# Reading a nanobody interface on a C2 domain

The surface in question is a patch of β-strands and adjoining loops on a C2 domain-containing protein from the IRL clade. It mixes aromatic and aliphatic side chains with several lysines. The binder is a 119-residue nanobody, numbered sequentially rather than by an antibody scheme.

Target: MTRNGELKISLITARGFHNNDFIKDVNPYVIVKYTWAQTKVSRVSYAPTVYGTDPWWNDIFYFDTTNNCINVLQMKLYENATHKLIGIADIPLDSVFFVDSVPETDYQIFNDHGVYVGDIYVALAFTPHQED

Starting nanobody: QVQLVESGGGLVQAGGTLKLSCAASGSGFTPVYMAWYRQAPGKQRELVASIDGDGDTDYADSVKGRFTISKDNAENTLYLRMNSLKPEDTAVYYCKAYVLRGRPAEEYWGQGTQVTVSS

Computed backbone of the complex, before any changes:
């Protein structure tokens, strides 16, 4: 269900962590995996105020979709101080391959026990790069 | 400031074993993603294996079951154990790390180590 081209990922912010005492006071970073060969790492999140604020990045990542069948992007969020996993969000790509653009949308983050811990806000864009 | 130095390459017969090392040095070094890449003559550099911050690993299909990535956080060293080597594994092997030294995350590469597998 994939198309050859450039996938643009906008990692914007994450919210909902204030309801979880063990993730407050963190500046997470995100490892973004498209294929086994295409992995990117976000900056450490900004915290515009002291503890308890929602992390934000406004990071942009580009992936080449040529010759693969991947239709889910994985985002793994880690605490910067300890490098412990906060949670994982799976971003479906079928919509962006169909309509070329998905506006900022929230996706659920689940920890390694399957417990909901917050939402990550991501926008998607796709630019075909084959002319034929 | 961060330097990655690969070692352990060499010439080996098909079916043989090698263990590559990547020593990381530099003050404030905190690798949050590390990987081995390889580049054969005339080919693009390709990912071989990766390990992330919590120790989760991933492998290219062509090396699954033969290669094992690991890291020693106390020694800041990344390893690649390569078993059952084939001539098509011949390449320069590169160590890559993303390092958090503040913002933004910085990508570092080693100089590479040659692996040659003869038939």
């Amino acid at each position: 269900m994939t198309r050859n081209g450039e996938l643009k990922i906008s990692l914007i912010t994450a919210r909902g962590f204030h309801n979880n005492d063990f993730i407050k006071d963190v500046n997470p970073y995100v490892i973004v995996k498209y294929t086994w060969a295409q992995t990117k790492v976000s900056r450490v999140s900004y915290a515009p105020t002291v503890y308890g604020t929602d992390p934000w990045w406004n990071d942009i990542f580009y992936f080449d979709t040529t010759n693969n069948c991947i239709n889910v992007l994985q985002m793994k969020l880690y605490e910067n101080a300890t490098h412990k996993l906060i949670g994982i969000a799976d971003i479906p790509l079928d919509s962006v391959f169909f309509v070329d653009s998905v506006p900022e949308t929230d996706y659920q983050i689940f920890n390694d026990h399957g417990v909901y811990v917050g939402d990550i806000y991501v926008a998607l864009a796709f630019t075909p790069h084959q002319e034929d | 400031q961060v330097q990655l130095v690969e070692s352990g390459g060499g010439l080996v017969q098909a079916g043989g074993t090698l263990k590559l090392s990547c020593a990381a040095s530099g003050s404030g070094f905190t690798p949050v993603y590390m990987a081995w890449y390889r580049q054969a003559p005339g080919k693009q550099r390709e990912l071989v294996a990766s390990i992330d911050g919590d120790g989760d690993t991933d492998y290219a299909d062509s090396v699954k079951g033969r290669f094992t990535i690991s890291k020693d956080n106390a020694e800041n060293t990344l390893y690649l154990r390569m078993n059952s080597l084939k001539p098509e594994d011949t390449a320069v092997y590169y160590c890559k790390a993303y390092v958090l030294r503040g913002r933004p995350a910085e990508e570092y590469w080693g100089q590479g180590t040659q692996v040659t597998v003869s038939s």

All structures and outcomes here come from computation, with no assay behind them. Each variant is built on the best design so far, called the template, and compared with it. Substitutions are always in the binder.

## 1. D54L/Y59V

Asp54 and Tyr59 lie in CDR2. Their contacts are unknown, since the starting design cannot be placed reliably on the target. Under D54L/Y59V, predicted affinity goes down. The variant is also unplaced, and neither substitution can be singled out.

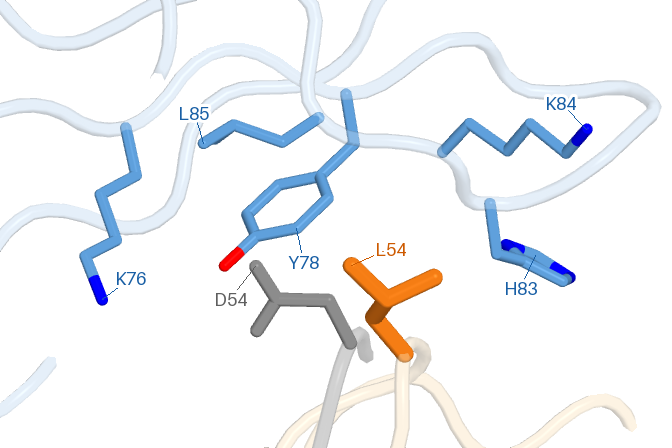
D54L near target Lys76 and Tyr78, with the old side chain gray, the new one orange and target residues blue. In every panel, a dashed line is a polar contact in that particular model; a bond that most other predictions lack is treated as absent in the text.

## 2. Y98S

Tyr98, in CDR3, likewise has no assignable partners. Y98S is a predicted regression from the template. Serine gives up a broad aromatic surface, but the position of the binder stays uncertain, so contacts offer no explanation.

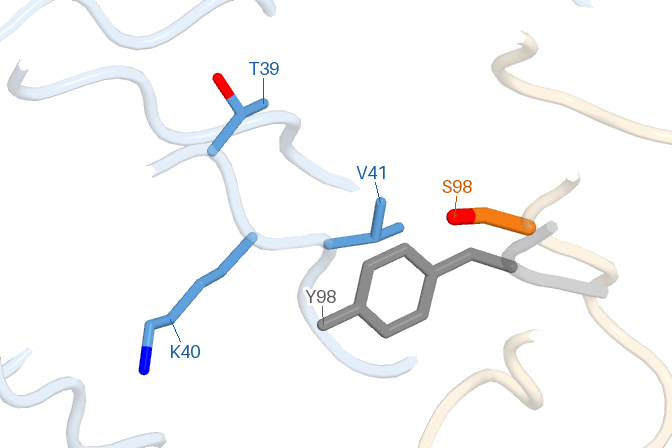
Y98S beside target Thr39, Lys40 and Val41.

## 3. D54M

Asp54, its contacts still undefined, now changes alone. The binder is modified through D54M, and its computed affinity falls. No dependable placement emerges. Both hydrophobic replacements have accompanied a decline, hinting that the carboxylate is useful.

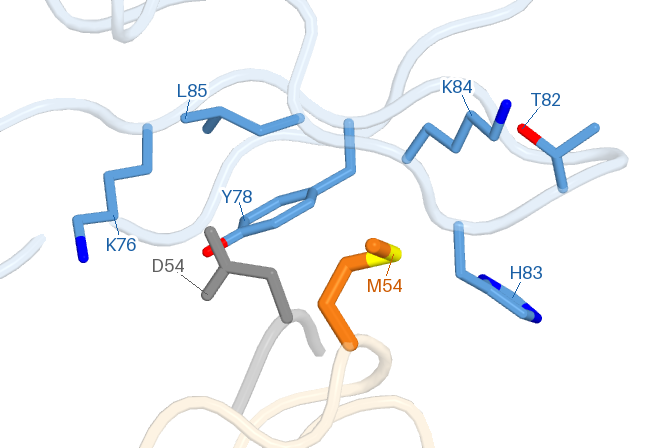
D54M near target Lys76, Tyr78 and His83.

## 4. D58Y

Asp58 is another CDR2 residue without established contacts. With D58Y installed, the nanobody is predicted to be a superior binder, and it becomes the template. The complex is now well defined, with Tyr58 lying against target Trp36 and hydrogen bonding to it. An uncharged side chain probably suits this indole ring better than a carboxylate, which is costly to shield from water.

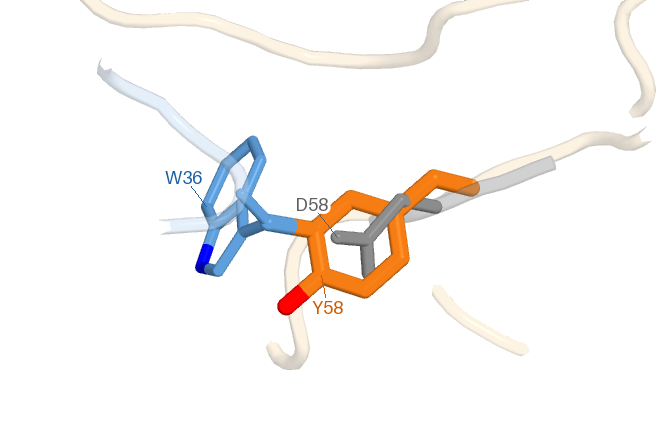
D58Y beside target Trp36.

## 5. D52N/R103Y

Asp52, in CDR2, forms salt bridges with target Lys33 and Lys76, hydrogen bonds to Tyr78 and rests against Ile31. Arg103, in CDR3, grazes target Arg43 and Val44. In modelled binding, D52N/R103Y is inferior to the template, and the placement becomes uncertain again. Asparagine cannot form salt bridges, a plausible cause, although the change at 103 may also contribute.

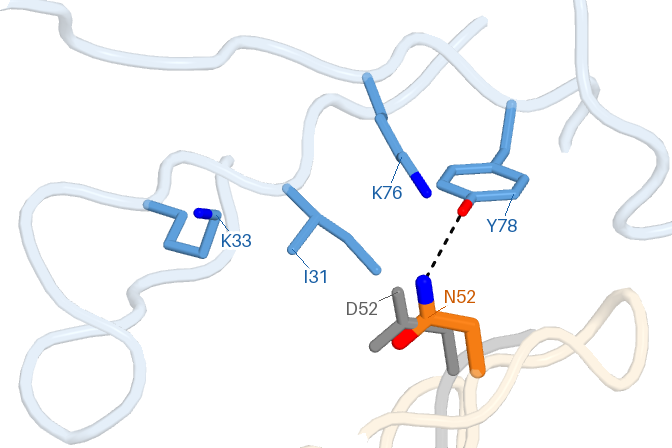
D52N among target Ile31, Lys33, Lys76 and Tyr78.

## 6. D54G

In the template, Asp54 pairs with target Lys76 and meets Tyr78 through both a hydrogen bond and close packing. Under D54G, predicted affinity goes down, and the complex loses definition. Leucine, methionine and glycine differ greatly in size but all lack charge, so the missing carboxylate is the likeliest common cause.

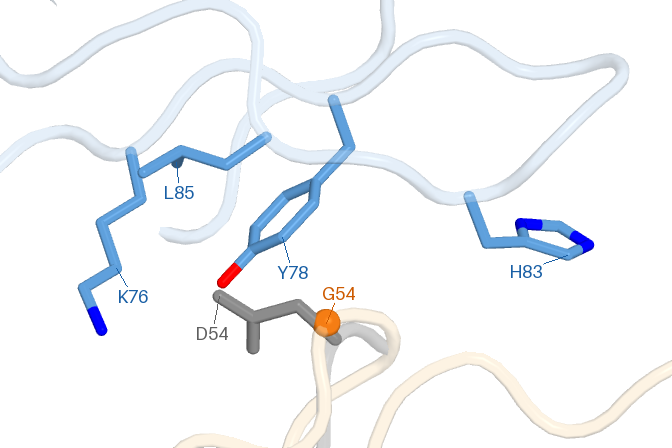
D54G near target Lys76 and Tyr78.

## 7. A105F

Ala105, in CDR3, sits against target Val41. A105F is a computed regression from the template. The variant has no trustworthy placement. A space that fits a methyl group may be too tight for a phenyl ring.

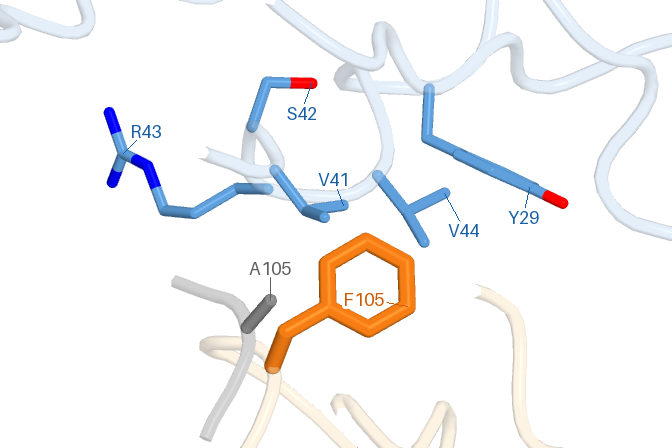
A105F near target Tyr29, Val41 and Arg43.

## 8. L100I

Leu100, in CDR3, nestles against target Tyr29 and Val44. The binder is modified through L100I, and its predicted affinity rises, making this the template.

Ile100 keeps both partners. Elsewhere, binder Val32 reaches target Val41, and Arg103 gains hydrogen bonds to the backbone of target Val44, one from its own backbone. Binder Asp52 loses touch with target Ile31. Isoleucine branches closer to the main chain than leucine, which may settle CDR3 into a shape that fits the target loop.

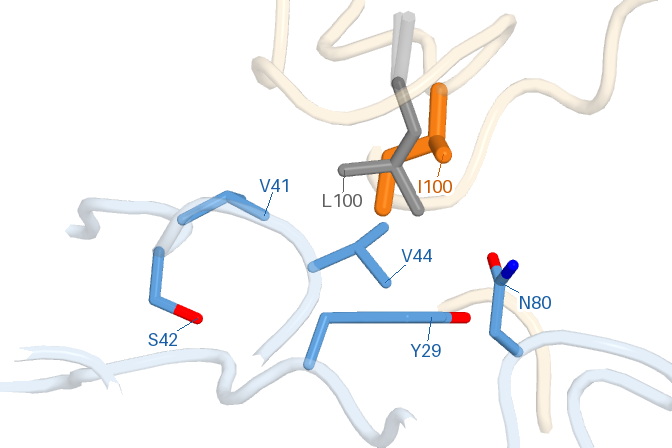
L100I near target Tyr29, Val41 and Val44.

## 9. D52E/D56W

Asp52 bridges target Lys33 and Lys76, while Asp56, also in CDR2, pairs with Lys76. With D52E/D56W installed, the nanobody is expected to be an inferior binder.

Glu52 keeps both salt bridges, hydrogen bonds to target Tyr78 and presses against Ile31 and Lys76. Trp56 only brushes target Lys76 and Tyr78. Binder Asp54 also loses its bridge to Lys76, while binder Thr30 and Val32 part from target His83 and Val41, respectively. Two lost salt bridges probably outweigh the added contacts, though either substitution could have disturbed the loop.

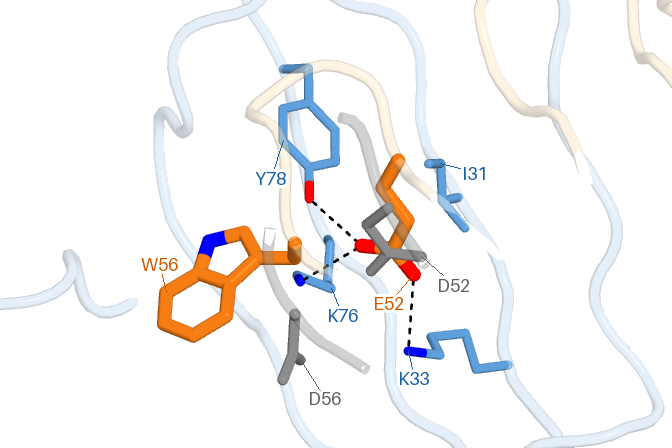
D52E/D56W near target Lys33, Lys76 and Tyr78.

## 10. R103M

Arg103 now lies along target Val44 and Tyr46. Its main chain hydrogen bonds to that of Val44, and its side chain to the backbone of Val44 and Ser45. In modelled binding, R103M is far inferior to the template, and no reliable placement remains. Methionine is long and flexible too, but like the earlier tyrosine it lacks the guanidinium group, whose hydrogen bonds probably anchor CDR3.

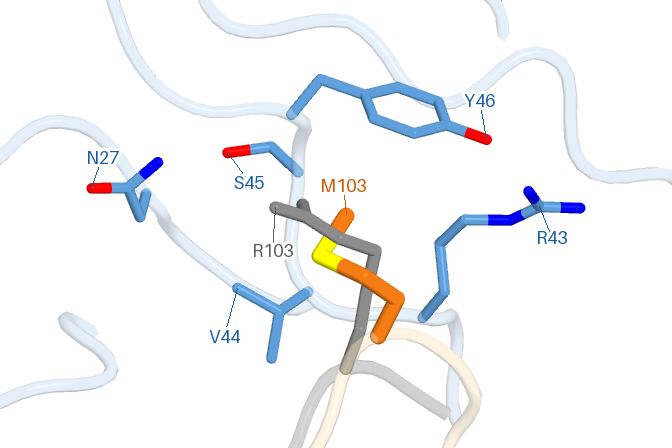
R103M beside target Val44, Ser45 and Tyr46.

## 11. G53P

Gly53, between two CDR2 aspartates, makes no lasting contact with the target. Under G53P, predicted affinity goes up sharply, and the variant becomes the template.

Pro53 fits against target Ile31 and Tyr78, although binder Val32 loses its contact with target Val41. Proline probably helps twice: its ring covers nonpolar surface, and its restricted backbone may hold the neighboring aspartates toward the target's lysines.

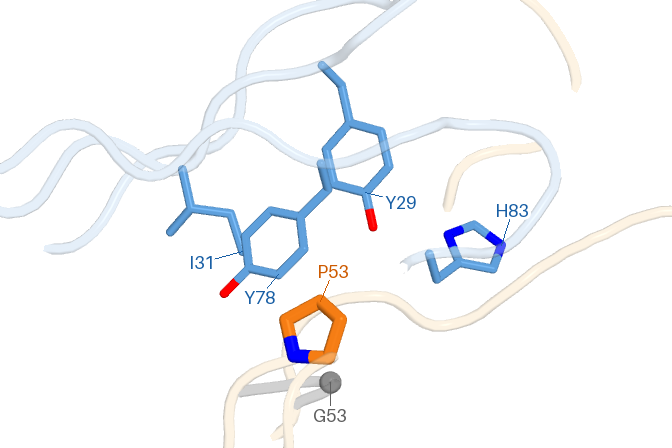
G53P near target Tyr29, Ile31 and Tyr78.

## 12. T30S/P31L

In CDR1, Thr30 leans on target His83, while Pro31 has no steady partner. T30S/P31L is a predicted improvement, and both substitutions are carried forward.

Ser30 hydrogen bonds to target His83, Leu31 makes no persistent contact, and binder Pro53 now also reaches target Tyr29. The gain could come from the hydrogen bond or from a loop relaxed by losing proline; this variant cannot separate them.

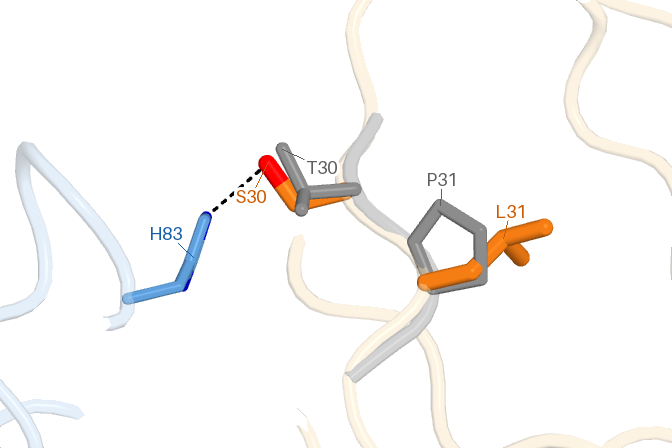
T30S/P31L near target His83.

## 13. E107P

Glu107, in CDR3, has no sustained contact with the target. The binder is modified through E107P, and its computed affinity holds steady, so the template is unchanged. Pro107 also stays clear of the target, which probably explains why it matters so little.

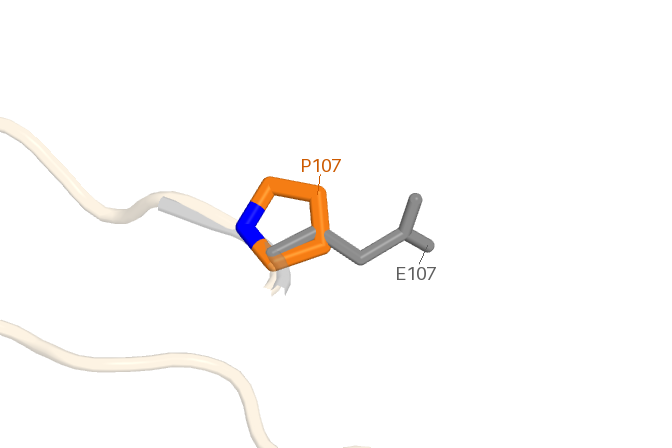
E107P, with no target residue close enough to be drawn.

## 14. Y59F

Tyr59 makes only glancing contact with target Trp36. With Y59F installed, the nanobody is predicted to be a roughly equivalent binder, and Tyr59 stays. Phe59 has no lasting target contact, so the hydroxyl and that light touch both appear dispensable.

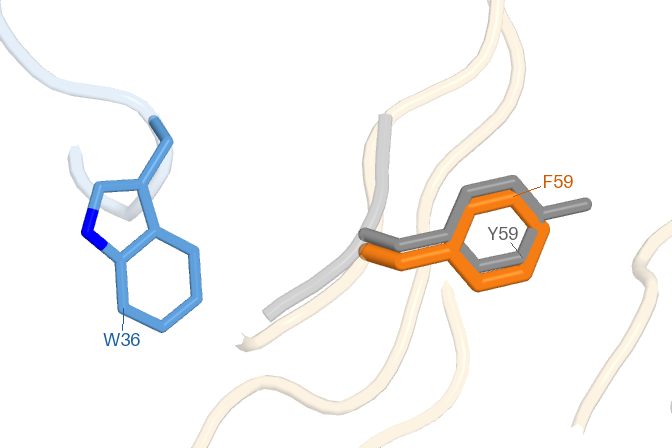
Y59F near target Trp36.

## 15. Y58T

Tyr58 rests against target Lys33 and Trp36. In modelled binding, Y58T is about on par with the template, which keeps its tyrosine. Thr58 retains the Trp36 contact but not the one with Lys33. An aromatic ring thus seems unnecessary at this stage; a neutral side chain touching the tryptophan may be enough.

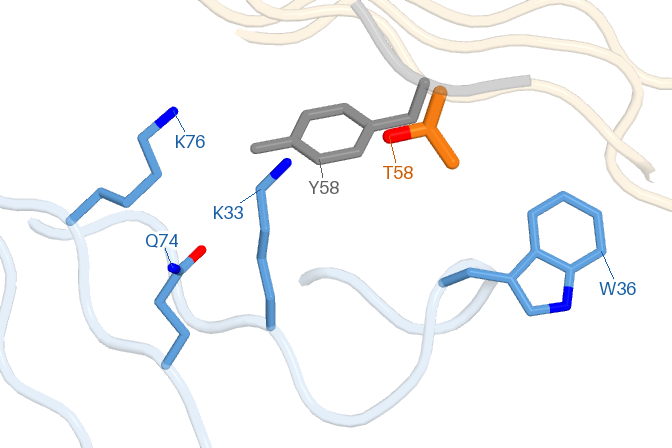
Y58T near target Lys33 and Trp36.

## 16. Y33R/Y98Q

Tyr33, in CDR1, contacts target Thr39, and Tyr98 covers target Lys40 and Val41. Under Y33R/Y98Q, predicted affinity goes down.

Arg33 keeps the Thr39 contact and hydrogen bonds to the backbone of target Trp36, but brings positive charge close to target Lys33. Gln98 touches only Val41. Repulsion and reduced packing may both contribute. The earlier decline with Y98S alone is consistent with a useful ring at 98.

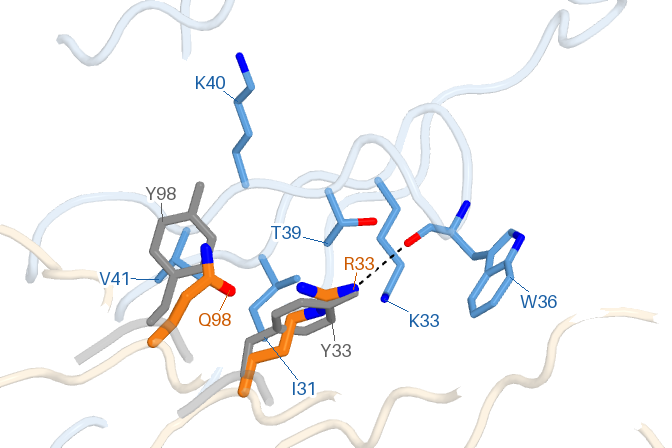
Y33R/Y98Q near target Lys33, Trp36, Thr39, Lys40 and Val41.

## The resulting design

The best design is variant 12, which carries T30S/P31L/G53P/D58Y/L100I. It is predicted to bind far better than the start, through a confidently modelled interface.

Its sequence: QVQLVESGGGLVQAGGTLKLSCAASGSGFSLVYMAWYRQAPGKQRELVASIDPDGDTYYADSVKGRFTISKDNAENTLYLRMNSLKPEDTAVYYCKAYVIRGRPAEEYWGQGTQVTVSS

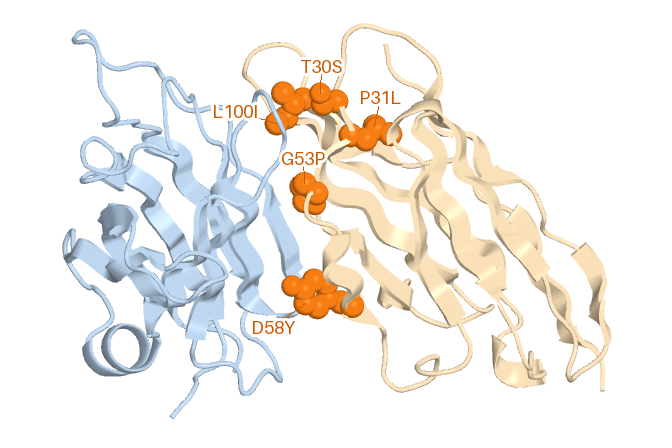
The final complex, with the target pale blue, the binder pale orange and side chains that differ from the start as orange spheres.

## What this target wants

The predictions favor an acidic CDR2. Binder Asp52, Asp54 and Asp56 converge on target Lys76, with Asp52 also reaching Lys33 and Asp54 bonding to Tyr78. Among them, proline at 53 covers target Tyr29, Ile31 and Tyr78. Position 58 does well with a neutral residue, tyrosine or threonine, against target Trp36, which framework Leu47 and Ala60 also touch.

In CDR3, they favor arginine at 103 for the backbone of target Val44 and Ser45, isoleucine at 100 against Tyr29 and Val44, tyrosine at 98 over Lys40 and Val41, and a small residue at 105. In CDR1, Ser30, which bonds to target His83, is favored together with Leu31. Binder positions 59 and 107 tolerate phenylalanine and proline, respectively.

The predictions argue against removing the charge at binder position 54 or 103, shrinking Tyr98, or adding bulk at 105. Less certainly, because the evidence comes from paired substitutions, they also disfavor neutralizing binder Asp52 or Asp56 and placing a positive charge beside target Lys33.